# Designing a minibinder for an EthD domain protein

The target is an EthD domain-containing protein from the fungal group leotiomyceta. Its site comprises a helical patch, an adjoining loop and a short stretch of strand.

Target sequence: MTYTAIVMYPNEADIKFDESYYIKTHMPLAESIWKSHGLIGWRVNKFPTALNGSPSQYLIMATLEWESQESLQAAMQSPGTAKVFADVPNFTNSRLFNACYQ

Starting binder, 94 residues: SSPEEDKKDMVDALAYIISVYKLMIKLEPSDDYKKILKDSKKAKKYAESGNPKLKKLIKKVLKMIKKAAKKSSDSDIQFALMFAKMILNILKKQ

All structures and binding effects described here are computed, and none has been measured in a laboratory. Each step edits the working design, meaning the best binder so far.

## Helix 1 and the target's helical patch

Step 1. What does Lys8Glu do?

Result: The modelled interaction gets much stronger. Binder Lys8, in helix 1, sits near the target's Lys83, a like charge. Glutamate forms a salt bridge there, probably turning repulsion into attraction. Glu8 enters the working design.

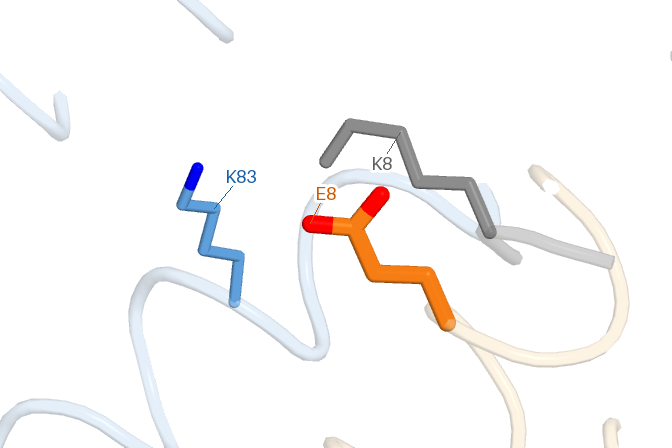
Lys8Glu beside target Lys83, with the old side chain gray, the new one orange and target residues blue. Only one of the repeated predictions is pictured each time, with dashes for its possible hydrogen bonds; the text counts only contacts that most of the models share.

Step 2. How does Asp9Phe fare?

Result: The variant is predicted to bind far worse and is dropped. Binder Asp9 rests on target Pro79, whereas phenylalanine meets target Phe47, Pro48 and Met61 in a shifted pose. Binder Asp12 loses target Ala82 and Lys83. The ring may be too bulky for the original arrangement.

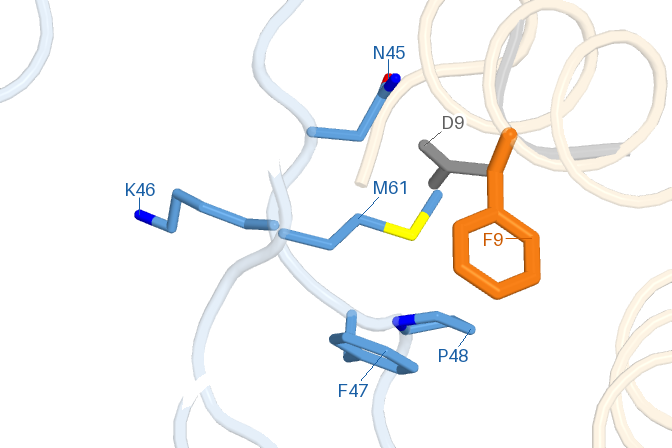
Asp9Phe with target Phe47, Pro48 and Met61, the old binder overlaid on the new pose.

Step 3. What follows from Glu8Phe?

Result: The edit is predicted to diminish binding, so Glu8 stays. The binder shifts, and the ring lies against target Pro79 and Ala82. This nonpolar contact apparently cannot make up for losing both the salt bridge to target Lys83 and binder Asp9's contact with the proline.

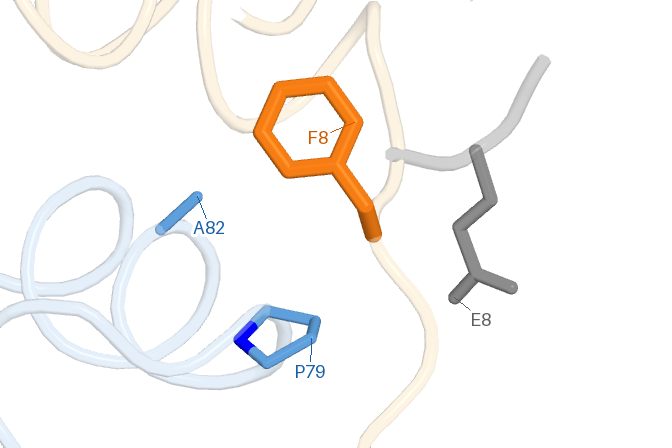
Glu8Phe with target Pro79 and Ala82, the old binder overlaid on the new pose.

Step 4. What happens with Asp9Thr/Asp12Leu/Ala15Asp?

Result: This is expected to be a stronger binder, and all three edits carry forward. Binder Thr9 stays on target Pro79, while Leu12 covers target Ala82 and Lys83 and now Ala86 too. Binder Asp15 has no lasting partner. Helix 4 gains contacts along the target's loop and strand, although binder Glu8 loses its salt bridge. No single edit can be credited.

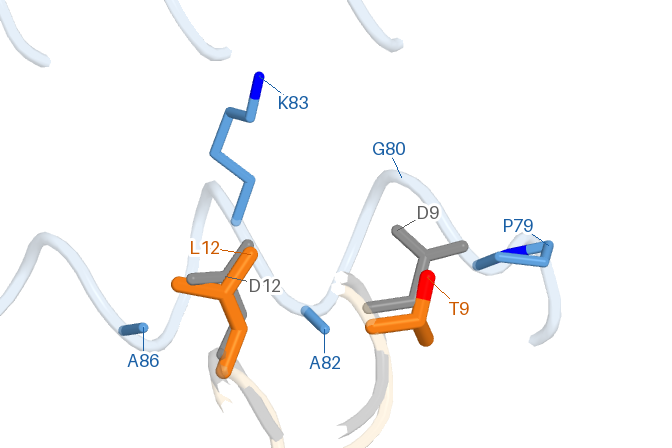
Asp9Thr/Asp12Leu with target Pro79, Ala82, Lys83 and Ala86.

## Helix 4 and the loop before it

Step 5. What is the effect of Asp74Ser/Ser75Val/Asp76Asn?

Result: Predicted binding is far worse, and the edits are discarded. In the working design, Ser75 hydrogen-bonds to target Asn98 and Asp76 to the backbone of target Leu96, while loop residue Asp74 grazes target Arg95. The variant cannot be placed reliably. Valine's lack of a hydroxyl and the loss of negative charge near the arginine could both contribute.

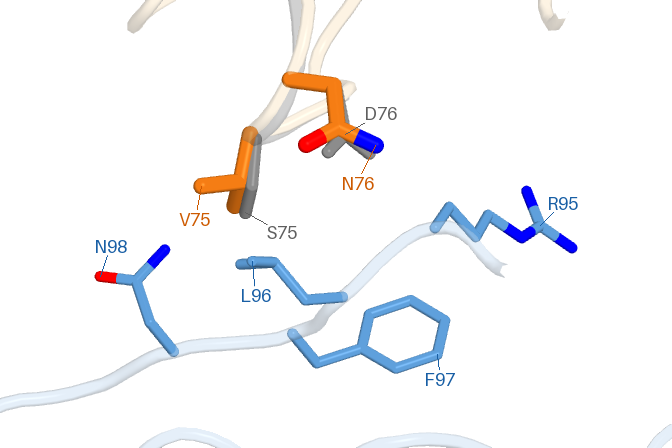
Ser75Val/Asp76Asn with target Arg95 through Asn98, the variant overlaid on the earlier pose.

Step 6. How does Asp74Ala/Phe83Met/Met86Glu compare?

Result: The modelled interaction gets much weaker, leaving the working design unchanged. Beforehand, binder Phe83 lies against target Thr81, Ala82 and Phe85, and binder Met86 against target Gln77 and Pro79. Afterwards, no dependable arrangement emerges. Removing a ring and adding a charge may spoil this largely nonpolar packing, but the edits' effects cannot be separated.

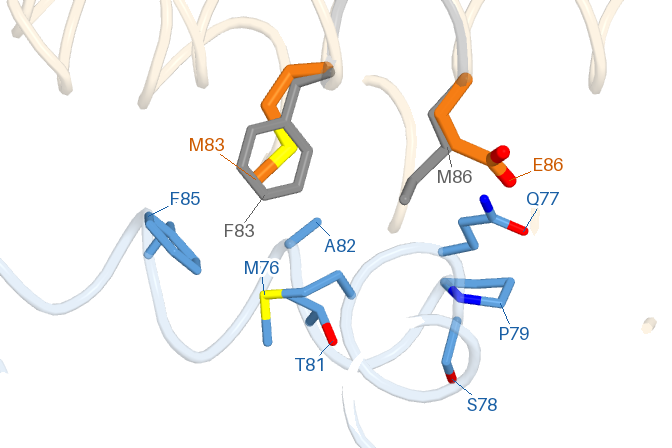
Phe83Met/Met86Glu with target Gln77, Pro79, Thr81, Ala82 and Phe85, the variant overlaid on the earlier pose.

## Around the target's Lys83 and Arg95

Step 7. What does Leu12Asp do?

Result: It is predicted to boost binding and joins the working design. Aspartate touches the same target residues as leucine: Ala82, Lys83 and Ala86. Contacts alone do not explain the gain, though a negative charge may suit the nearby lysine. The reversal suggests that step 4's benefit comes from Asp9Thr, Ala15Asp or both.

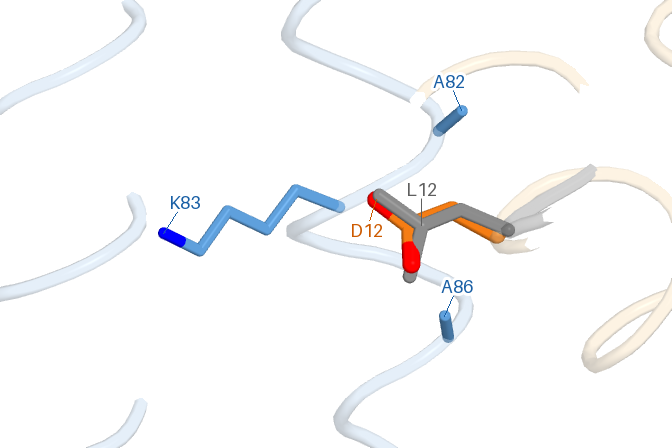
Leu12Asp with target Ala82, Lys83 and Ala86.

Step 8. What happens with Asp76Asn alone?

Result: Predicted binding is essentially unchanged, and Asp76 stays. Asparagine keeps both the contact with target Arg95 and the hydrogen bond to the target's Leu96 backbone. The charge therefore seems dispensable, and this edit alone is unlikely to explain step 5.

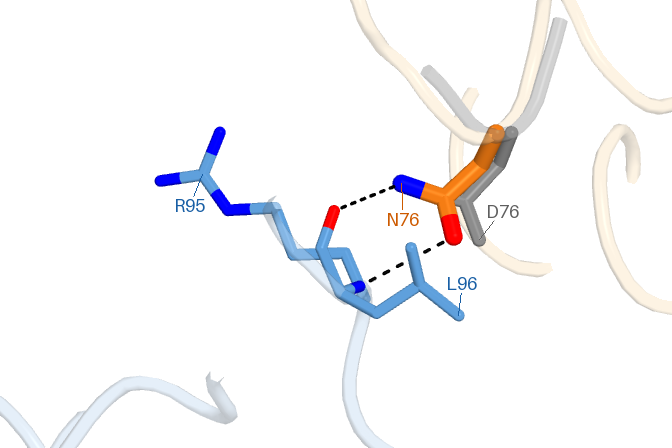
Asp76Asn with target Arg95 and Leu96.

Step 9. How does Leu23Asp fare?

Result: The variant is expected to be a weaker binder and is set aside. Leu23, in binder helix 1, leans on target Arg95, whereas aspartate finds no stable contact. Binder Asp74 and Asp76 gain salt bridges to that arginine, but the hydrogen bond to the target's Leu96 backbone disappears. The new charge pairs apparently do not compensate.

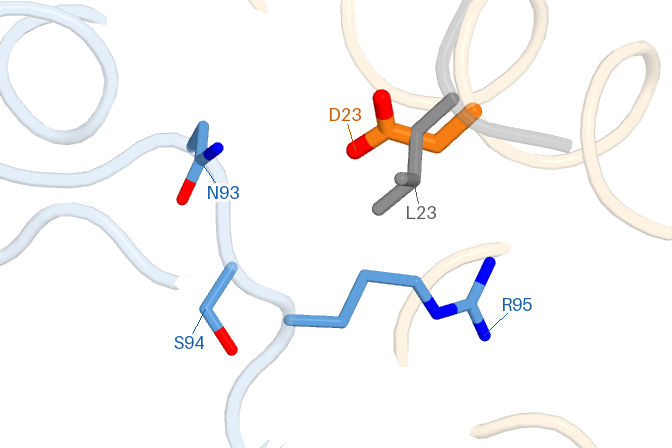
Leu23Asp with target Asn93, Ser94 and Arg95.

Step 10. What follows from Asp76Trp/Phe79Leu/Met86Gln?

Result: These helix 4 edits are predicted to diminish binding sharply, and none is kept. They replace the side chain bonded to the target's Leu96 backbone, the ring against target Phe85 and Asn98, and the methionine on target Gln77 and Pro79. The variant's placement is uncertain, so crowding and lost packing are only possible explanations.

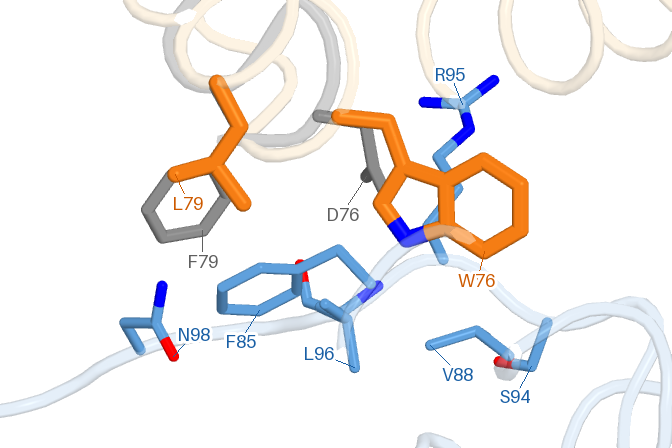
Asp76Trp/Phe79Leu with target Phe85, Arg95, Leu96 and Asn98.

Step 11. What is the effect of Leu23Asn?

Result: The modelled interaction gets weaker, so Leu23 remains. Asparagine gives up the contact with target Arg95 and only brushes target Asn93. Since neutral and charged polar replacements both fall short, this position probably needs a nonpolar surface against the arginine's hydrocarbon stem.

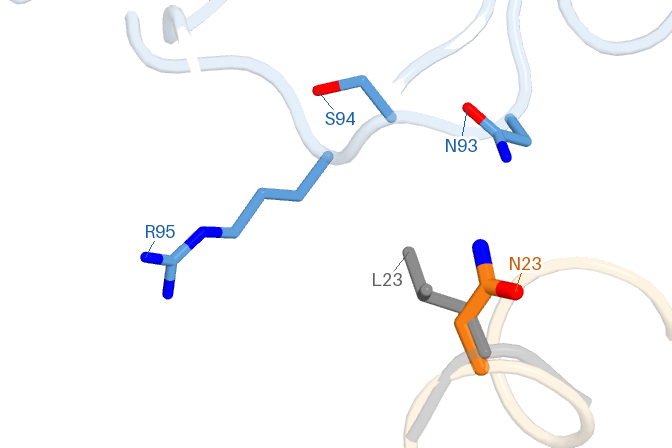
Leu23Asn with target Asn93, Ser94 and Arg95.

## The helical patch and adjoining loop

Step 12. What does Ala13Tyr do?

Result: The design is predicted to bind far worse, and Ala13 stays. This small helix 1 residue lies just within reach of target Ala82. With tyrosine, the binder has no trustworthy placement, suggesting too little room for a ring.

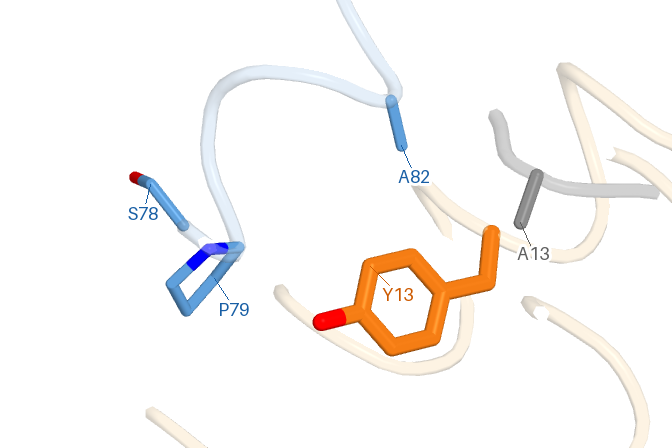
Ala13Tyr with target Ser78, Pro79 and Ala82.

Step 13. How does Thr9Phe compare?

Result: A much weaker binder is expected, and the edit is dropped. Phenylalanine keeps target Pro79 and adds target Ala82. Binder Glu8 regains its salt bridge, while target Ala86 trades binder Asp12 for Tyr16. These contacts do not explain so large a loss, but it agrees with step 2.

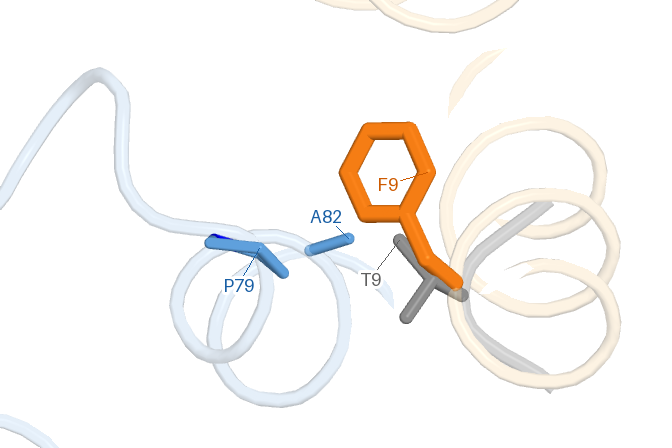
Thr9Phe with target Pro79 and Ala82.

Step 14. What happens with Phe83Trp?

Result: The modelled interaction weakens greatly, so binder Phe83 remains. Tryptophan still touches target Thr81 and Ala82 but exchanges target Phe85 for Pro79. Losing the contact between aromatic rings may outweigh the salt bridges gained elsewhere.

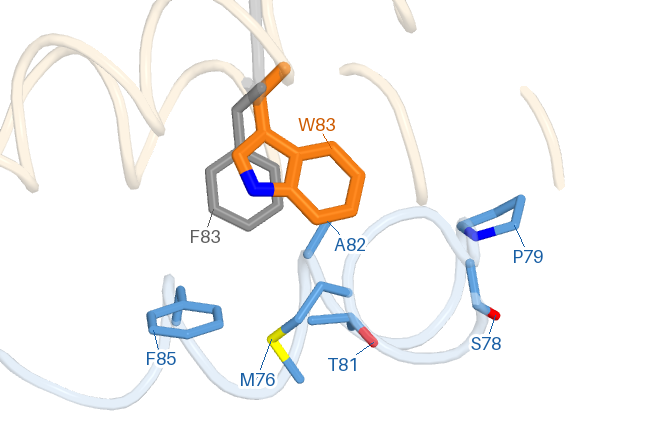
Phe83Trp with target Pro79, Thr81, Ala82 and Phe85.

Step 15. What follows from Thr9Leu?

Result: It is predicted to diminish binding greatly, and Thr9 stays. Leucine also rests on target Pro79, but binder Asp12 loses target Ala86, and binder Asp76 loses its bond to the target's Leu96 backbone. Despite new salt bridges to target Arg95, a larger hydrophobic residue here seems to unsettle the wider interface.

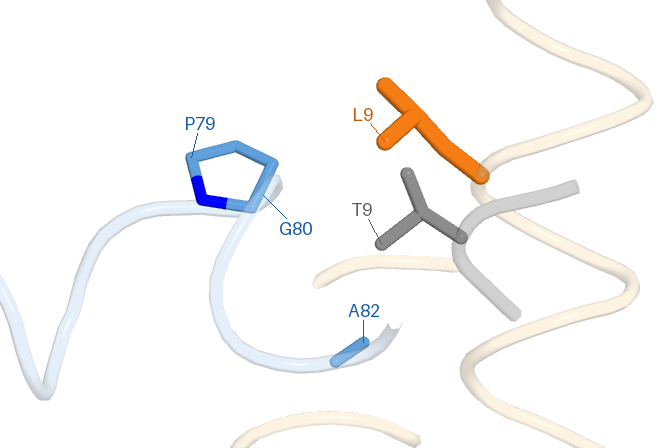
Thr9Leu with target Pro79, Gly80 and Ala82.

Step 16. How does Ser19Tyr fare?

Result: The variant is predicted to bind better and becomes the working design. Ser19, in binder helix 1, scarcely reaches target Pro89. Tyrosine settles against target Val88, Pro89 and Asn93 and hydrogen-bonds to the target's Ser94 backbone. Its ring probably fills unused space while its hydroxyl finds a polar partner.

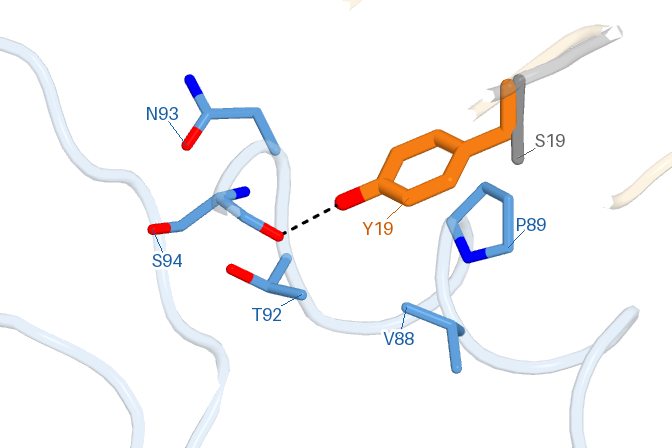
Ser19Tyr with target Val88, Pro89, Asn93 and Ser94.

## The whole interface

The best design carries Lys8Glu/Asp9Thr/Ala15Asp/Ser19Tyr. It is predicted to bind far better than the start, with a confidently modelled interface.

Final sequence: SSPEEDKETMVDALDYIIYVYKLMIKLEPSDDYKKILKDSKKAKKYAESGNPKLKKLIKKVLKMIKKAAKKSSDSDIQFALMFAKMILNILKKQ

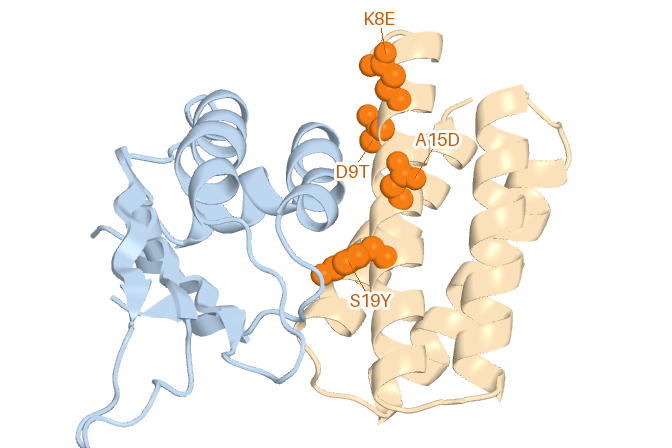
The final complex, with the target pale blue, the binder pale orange and side chains that differ from the start as orange spheres.

On binder helix 1, the predictions favor a small polar residue at 9, aspartate over leucine at 12, tyrosine at 19 to reach the target's loop, and leucine at 23 against target Arg95. They prefer glutamate to lysine or phenylalanine at 8, although its salt bridge is absent from the final model.

Binder Tyr16, Phe79 and Phe83 form an aromatic cluster around target Phe85, with binder Met82 and Met86 alongside. Of these, only Phe83 is tested alone. Binder Ser75 and Asp76 supply hydrogen bonds, and asparagine serves about equally well at 76.

The predictions disfavor large hydrophobic residues at binder position 9, tyrosine at 13, short polar residues at 23 and tryptophan at 83. They also argue against trading snug packing or the hydrogen bond to the target's Leu96 backbone for extra salt bridges.